Side-chain swaps in a nanobody modelled against a bacterial nucleoid-associated protein

Target, a bacterial nucleoid-associated protein: MSLKDKYDLVKKAKELQKKLRAEVVEVNAGAVNIVINGEQKVQSVNIDKAQIDVNNLEKLEREIKSALEQAVTKSQQIAANIAKGMGLGF

Starting nanobody (VHH), numbered sequentially along the chain: QVQLQESGGGLVQPGGSLRLSCIASGRTSDVGMMGWFRQVPGKERTFVSGILLRSGVAYYVNSVKGRFTISRDRAKNTVYLQMNSLKPEDTAVYYCAAIDLDLAEFYWGQGTQVTVSS

All structures and changes in binding were computed, and none was checked by experiment.

(1) The CDR2 swap p.Arg54Pro was predicted to be neutral. Binder Arg54 had packed against target Glu39 and hydrogen-bonded to the backbone of that residue and of Gln40. Proline, which has no hydrogen-bond donor, kept only the packing. Binder Ser55 gained a backbone hydrogen bond with target Gln40, which may have compensated. The starting design remained the parent.

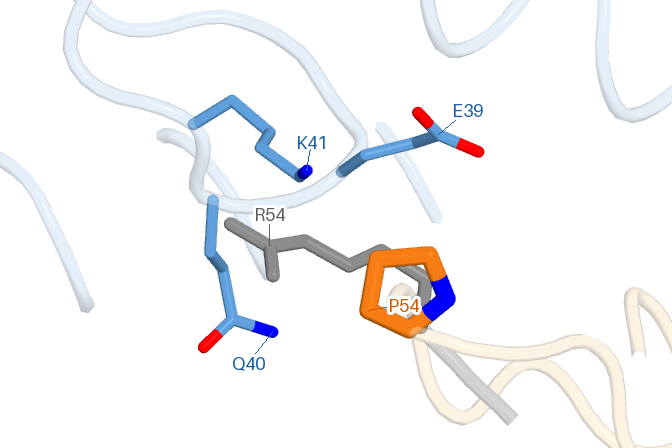
The p.Arg54Pro site with target Glu39, Gln40 and Lys41, showing the old side chain in gray, the new one in orange and target residues in blue. Each close-up shows one of several predicted models, with close polar atoms joined by dashes; the text counts only contacts that most of the models share.

(2) A mutant combining p.Leu52Glu, p.Arg54Leu and p.Ala58Trp in CDR2 with p.Ala104Glu in CDR3 outperformed the parent in silico. Where alanine had only grazed the target's C-terminal loop, Trp58 lay against Gly89 and Phe90 and formed a backbone-to-backbone hydrogen bond with Gly89. Binder Glu104 kept the contact with target Val10 and added a salt bridge to Lys14. Leu54 gave up arginine's hydrogen bonds but packed against target Glu39 and Lys41. Glu52 extended its packing from target Leu16 to Leu20 and Glu39, despite sharing the latter's negative charge. No swap could be credited alone, and all four were carried forward.

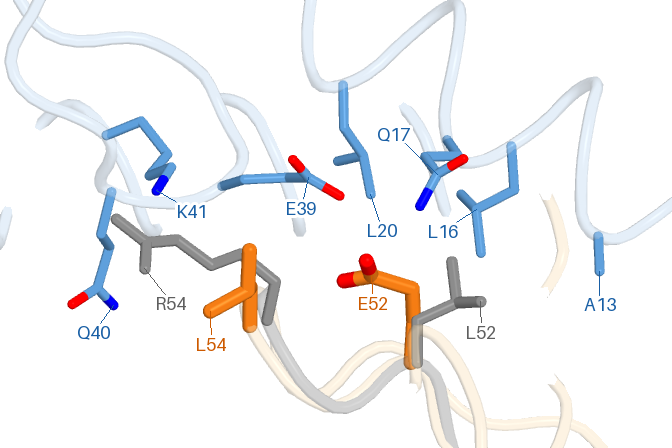
Swaps p.Leu52Glu and p.Arg54Leu with target Leu16, Leu20, Glu39, Lys41 and nearby residues.

(3) Together, p.Ser55Asn and p.Tyr59Asp in CDR2 and p.Leu101Gln and p.Glu104Gln in CDR3 were predicted to be strongly deleterious. The nanobody adopted a different pose. Binder Tyr59 had covered target Lys12, Ala13, Leu16 and Leu88, whereas Asp59 lay by Leu3 and hydrogen-bonded to the Lys4 backbone. Asn55 and Gln101 lost their respective contacts with target Leu20 and Ala13, and uncharged Gln104 only brushed Lys14. Losing both nonpolar packing and the salt bridge probably undermined the original pose. The parent was kept.

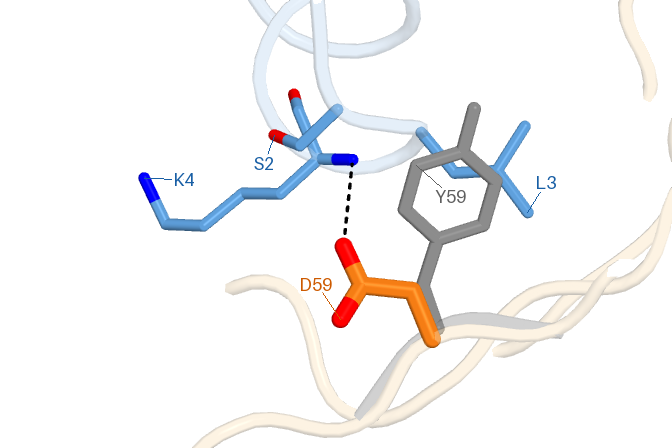
Swap p.Tyr59Asp with target Ser2, Leu3 and Lys4, the parent superposed on the mutant's pose.

(4) The set p.Ser55Glu, p.Tyr59Asp, p.Leu101Ile and p.Glu104Tyr was predicted to bind far more weakly and was discarded. No reliable pose emerged, so the new contacts could not be read. Like the preceding mutant, it replaced the binder's ring at 59 with a carboxylate and removed the charge facing target Lys14. Either change could have contributed.

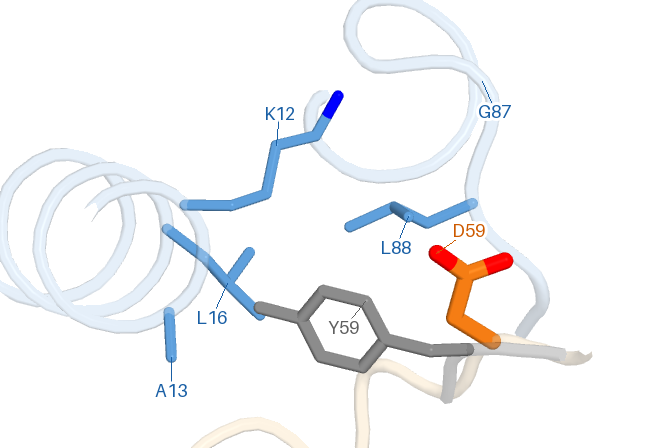
Swap p.Tyr59Asp, superposed on the parent's pose, with target Lys12, Ala13, Leu16, Gly87 and Leu88.

(5) With p.Tyr59Glu, p.Leu101Lys and p.Phe106Thr, the nanobody underperformed badly in silico and could not be placed with confidence. In the parent, Phe106 of CDR3 rested on target Met1, Lys6, Leu9 and Val10. Threonine would cover much less of that surface, and the other swaps put charges where the binder had met target Ala13 and Leu16. These mismatches were plausible causes, and none of the swaps was retained.

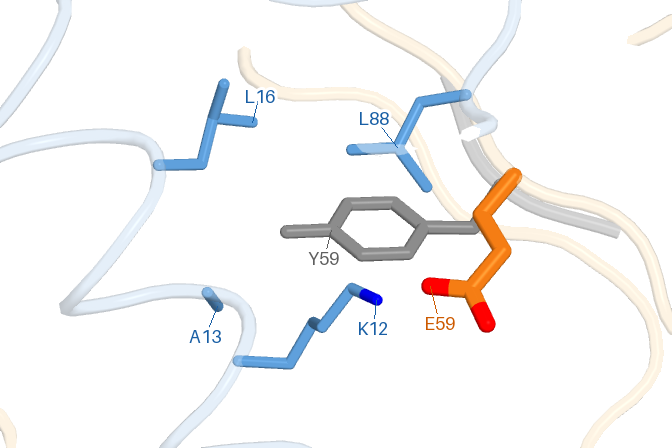
Swap p.Tyr59Glu, superposed on the parent's pose, with target Lys12, Ala13, Leu16 and Leu88.

(6) The single CDR2 swap p.Val57Ile was predicted to be strongly deleterious. Binder Val57 sat among target Leu16, Ala79, Ala83 and Leu88. Isoleucine kept these neighbours and also reached Leu20 and Phe90, but binder Glu52 lost its packing on target Glu39, as did Tyr59 on Ala13. The extra carbon may have crowded a snug hydrophobic site, although the contacts did not explain so large a penalty. Valine stayed.

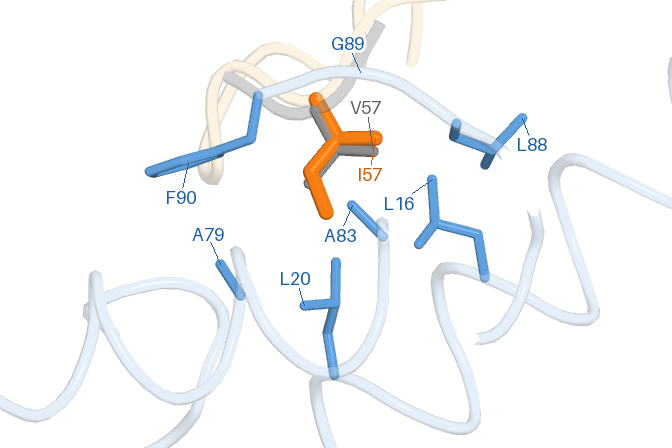
Swap p.Val57Ile among target Leu16, Leu20, Ala79, Ala83, Leu88, Gly89 and Phe90.

(7) Combining p.Glu52Gln, p.Leu54Ile and p.Leu101Tyr gave a mutant predicted to bind much more weakly, and it was set aside. Its pose was uncertain. Glutamine should have relieved the like-charge pairing with target Glu39, but any benefit was outweighed. Altered branching at binder position 54, or a bulky ring where Leu101 had met target Ala13, may have been responsible.

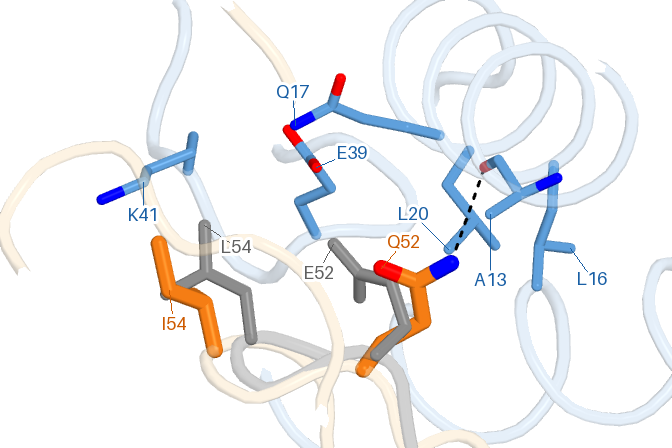
Swaps p.Glu52Gln and p.Leu54Ile with target Leu16, Leu20, Glu39, Lys41 and nearby residues.

(8) In CDR1, p.Gly32Asp was predicted to be beneficial. Glycine had scarcely reached target Gln17, whereas aspartate hydrogen-bonded to it. Framework Glu44 of the binder also gained packing against target Ser2. A short carboxylate is a good acceptor for a glutamine amide, and the new bond was the likeliest source of the gain. This mutant became the parent.

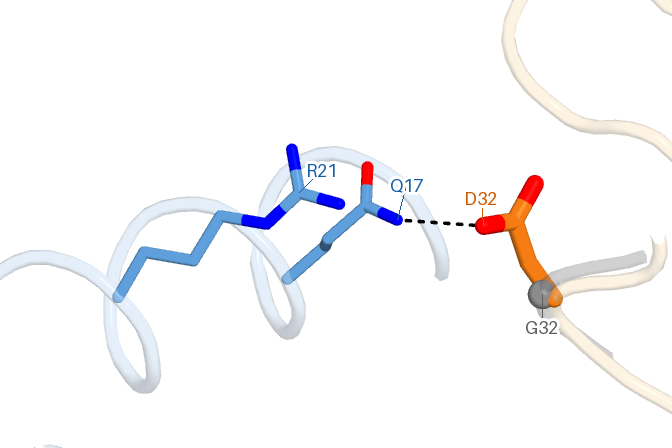
Swap p.Gly32Asp with target Gln17 and Arg21.

(9) The CDR3 swap p.Leu101Phe underperformed by a wide margin in silico. Binder Leu101 had lain along the target helix at Val10, Ala13 and Lys14. Phenylalanine left Val10 and reached Gln17 instead, while binder Glu52 lost touch with target Leu20. The rigid ring presumably fitted this helical surface less well than leucine, which was kept.

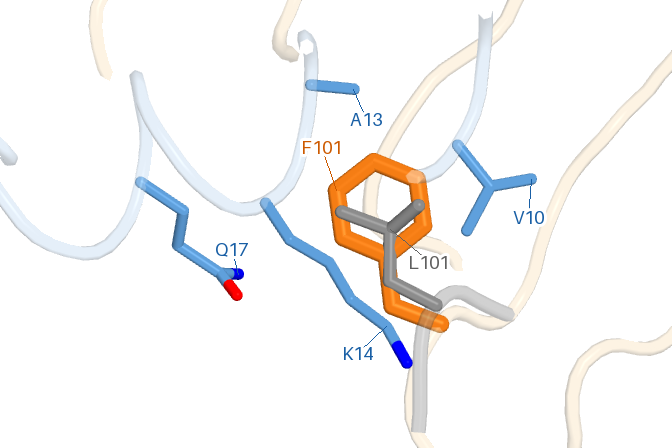
Swap p.Leu101Phe with target Val10, Ala13, Lys14 and Gln17.

(10) For p.Val57His, much weaker binding was predicted, and the parent was unchanged. No dependable pose was obtained. Histidine is larger and more polar than valine, and was probably hard to accommodate among target Leu16, Ala79, Ala83 and Leu88, whose side chains offer no hydrogen-bond partner.

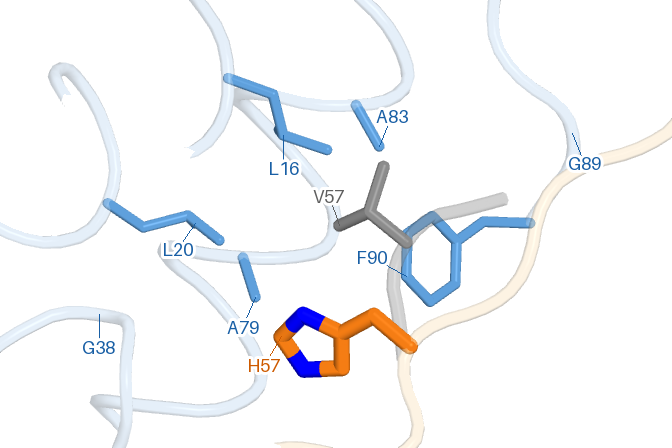
Swap p.Val57His with target Leu16, Leu20, Ala79, Ala83, Phe90 and nearby residues.

(11) The CDR2 reversions p.Glu52Leu and p.Trp58Ala, made with p.Leu103Thr in CDR3, were predicted to be deleterious. Binder Ala58 lost the backbone hydrogen bond with target Gly89 and the packing on Gly89 and Phe90, while Leu52 reached only Leu16. Binder Val57 also slipped away from target Ala83 and Leu88. Neither residue at 103 made lasting contact, so the reversions were the likelier cause, though they could not be separated. The mutant was dropped.

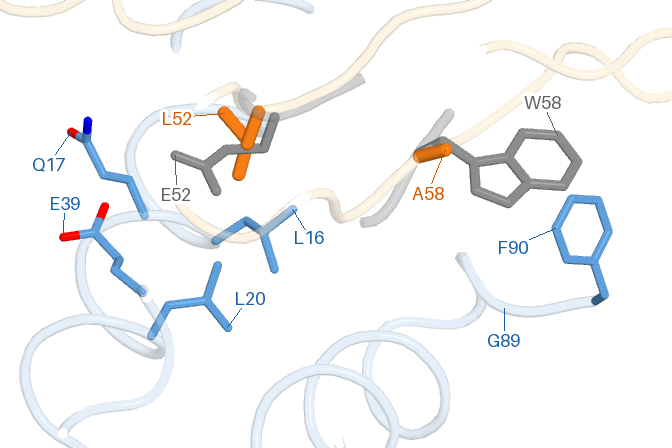
Swaps p.Glu52Leu and p.Trp58Ala with target Leu16, Leu20, Glu39, Gly89, Phe90 and Gln17.

(12) On its own, p.Glu104Leu was predicted to be highly deleterious, and the model settled on no clear pose. Binder Glu104 had packed against target Val10 and Lys14 and formed a salt bridge with the lysine. Leucine could offer packing but no charge. The lost ion pair probably mattered, although the starting design had docked with alanine here, so leucine's bulk may also have interfered. Glutamate was retained.

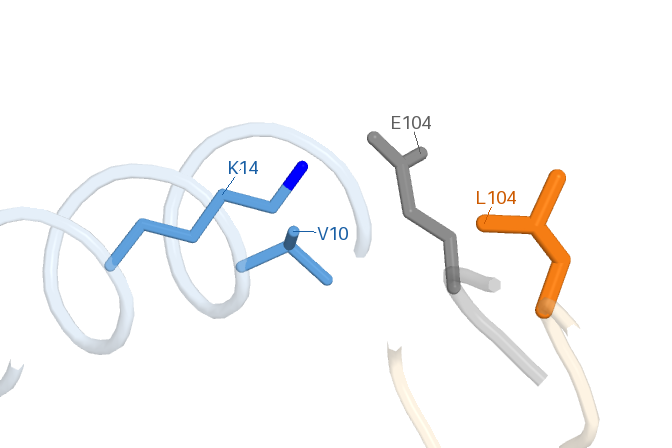
Swap p.Glu104Leu, superposed on the parent's pose, with target Val10 and Lys14.

(13) A mutant carrying p.Met34Val in CDR1, p.Tyr59Ile in CDR2 and p.Leu103Thr in CDR3 was predicted to bind more tightly. Binder Ile59 kept tyrosine's contacts with target Lys12 and Leu88 but gave up Ala13 and Leu16. Meanwhile, binder Met33 gained packing on target Ala13, Val57 on Phe90, and Tyr60 on Leu88, although Leu101 lost Val10 and Lys14. A smaller nonpolar residue at 59 may have let its neighbours settle closer. Positions 34 and 103 made no stable contact before or after, but indirect effects could not be excluded. All three swaps entered the parent.

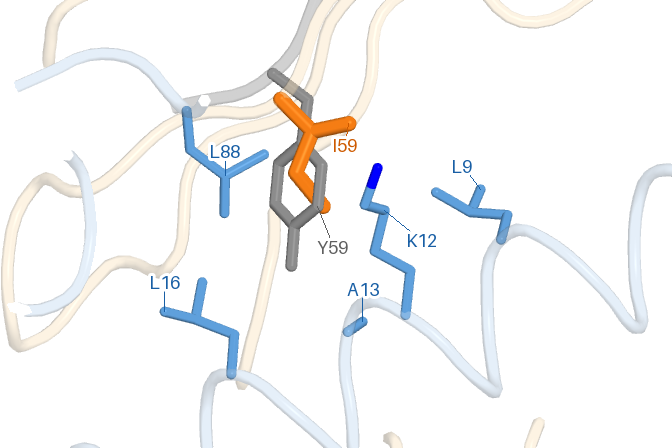
Swap p.Tyr59Ile with target Leu9, Lys12, Ala13, Leu16 and Leu88.

(14) The combination of p.Ser55Leu, p.Val57Ile, p.Glu104Pro and p.Phe106Trp underperformed severely in silico. Binder Leu55 spread from target Leu20 to Glu39, Gln40 and Phe90, but Ile57 lost Ala79 and Trp106 lost Leu9. Pro104 made no lasting contact, forfeiting the salt bridge to target Lys14 and a backbone hydrogen bond to Lys6. The bond from binder Asp32 to target Gln17 also disappeared. The losses at 57 and 104 echoed the single swaps there and probably contributed. The parent stood.

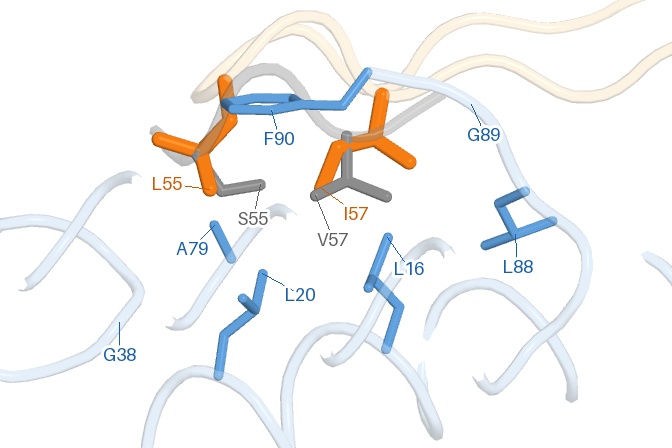
Swaps p.Val57Ile and p.Ser55Leu with target Leu16, Leu20, Ala79, Leu88, Phe90 and nearby residues.

(15) Remodelling CDR2 with p.Glu52Ser, p.Leu54Tyr, p.Gly56Ala and p.Ile59Pro was predicted to weaken binding greatly. The pose shifted. Binder Tyr54 hydrogen-bonded to target Glu39 and reached Leu20, but left Lys41. Ser52, Ala56 and Pro59 only skimmed the target, so the packing supplied by Glu52 and Ile59 was lost. Removing a glycine and adding a proline may also have strained the binder's backbone. The swaps were not adopted.

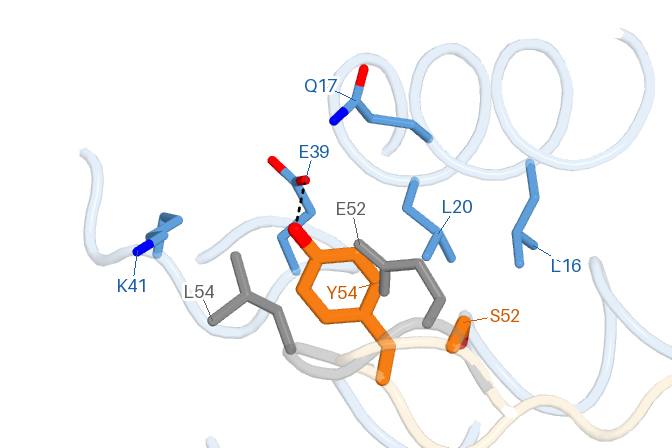
Swaps p.Leu54Tyr and p.Glu52Ser with target Leu16, Gln17, Leu20, Glu39 and Lys41.

(16) Taken alone, p.Leu54Ile was predicted to be deleterious. Binder Leu54 had packed against target Glu39 and Lys41, whereas isoleucine met only Glu39. Binder Glu52 also lost its packing on target Glu39, as did Glu104 on Lys14. Branching nearer the backbone apparently shortened the side chain's reach along this target loop, and leucine was kept.

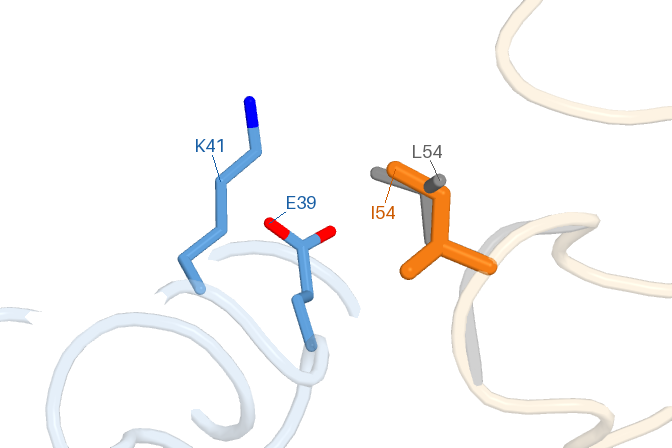
Swap p.Leu54Ile with target Glu39 and Lys41.

(17) The p.Val57Leu mutant was predicted to bind far more weakly and was not carried forward. Leucine gained target Leu20 but lost Leu88. Binder Trp58 lost its backbone hydrogen bond with target Gly89, Glu52 came off Leu16, and Met33 came off Ala13. As with isoleucine and histidine, a residue larger than valine seemed to disturb the surrounding fit.

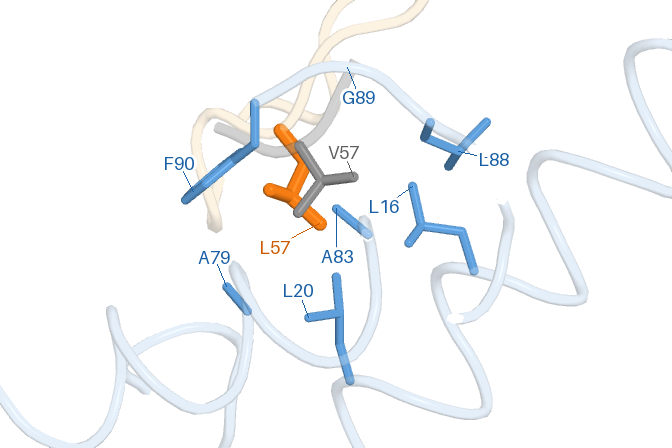
Swap p.Val57Leu among target Leu16, Leu20, Ala79, Ala83, Leu88, Gly89 and Phe90.

The best design overall was mutant 13, which had a confidently modelled interface and was predicted to bind far more tightly than the starting nanobody. It carried p.Gly32Asp, p.Met34Val, p.Leu52Glu, p.Arg54Leu, p.Ala58Trp, p.Tyr59Ile, p.Leu103Thr and p.Ala104Glu.

Final sequence: QVQLQESGGGLVQPGGSLRLSCIASGRTSDVDMVGWFRQVPGKERTFVSGIELLSGVWIYVNSVKGRFTISRDRAKNTVYLQMNSLKPEDTAVYYCAAIDLDTEEFYWGQGTQVTVSS

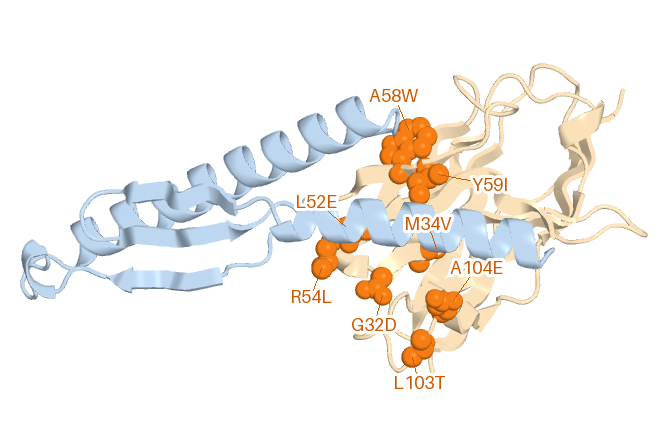
The final complex, with the target in pale blue, the binder in pale orange and side chains differing from the start as orange spheres.

For this target, the predictions favored closely fitted nonpolar side chains supported by well-placed acidic ones. Single swaps gave the firmest evidence. They favored valine at binder position 57 in the hydrophobic site around target Leu16, Ala79, Ala83 and Leu88, leucine at 54 against Glu39 and Lys41, and leucine at 101 against Ala13. They also favored Asp32 as a partner for target Gln17 and Glu104 for Lys14.

Support for other positions came from combined swaps or persistent contacts. These pointed to Trp58 against target Gly89 and Phe90, Ile59 against Lys12 and Leu88, and Glu52 against Leu16 and Leu20. Binder Phe106, with framework Phe37 and Phe47, covered the target's N-terminal region around Leu9.

The predictions argued against enlarging binder residue 57, placing an aromatic ring at 101, using isoleucine at 54 or removing the charge at 104. Acids and proline at 59 were also disfavored, though only in combinations. Added bulk that reached more of the target was often predicted to weaken binding when neighbouring residues lost their hold.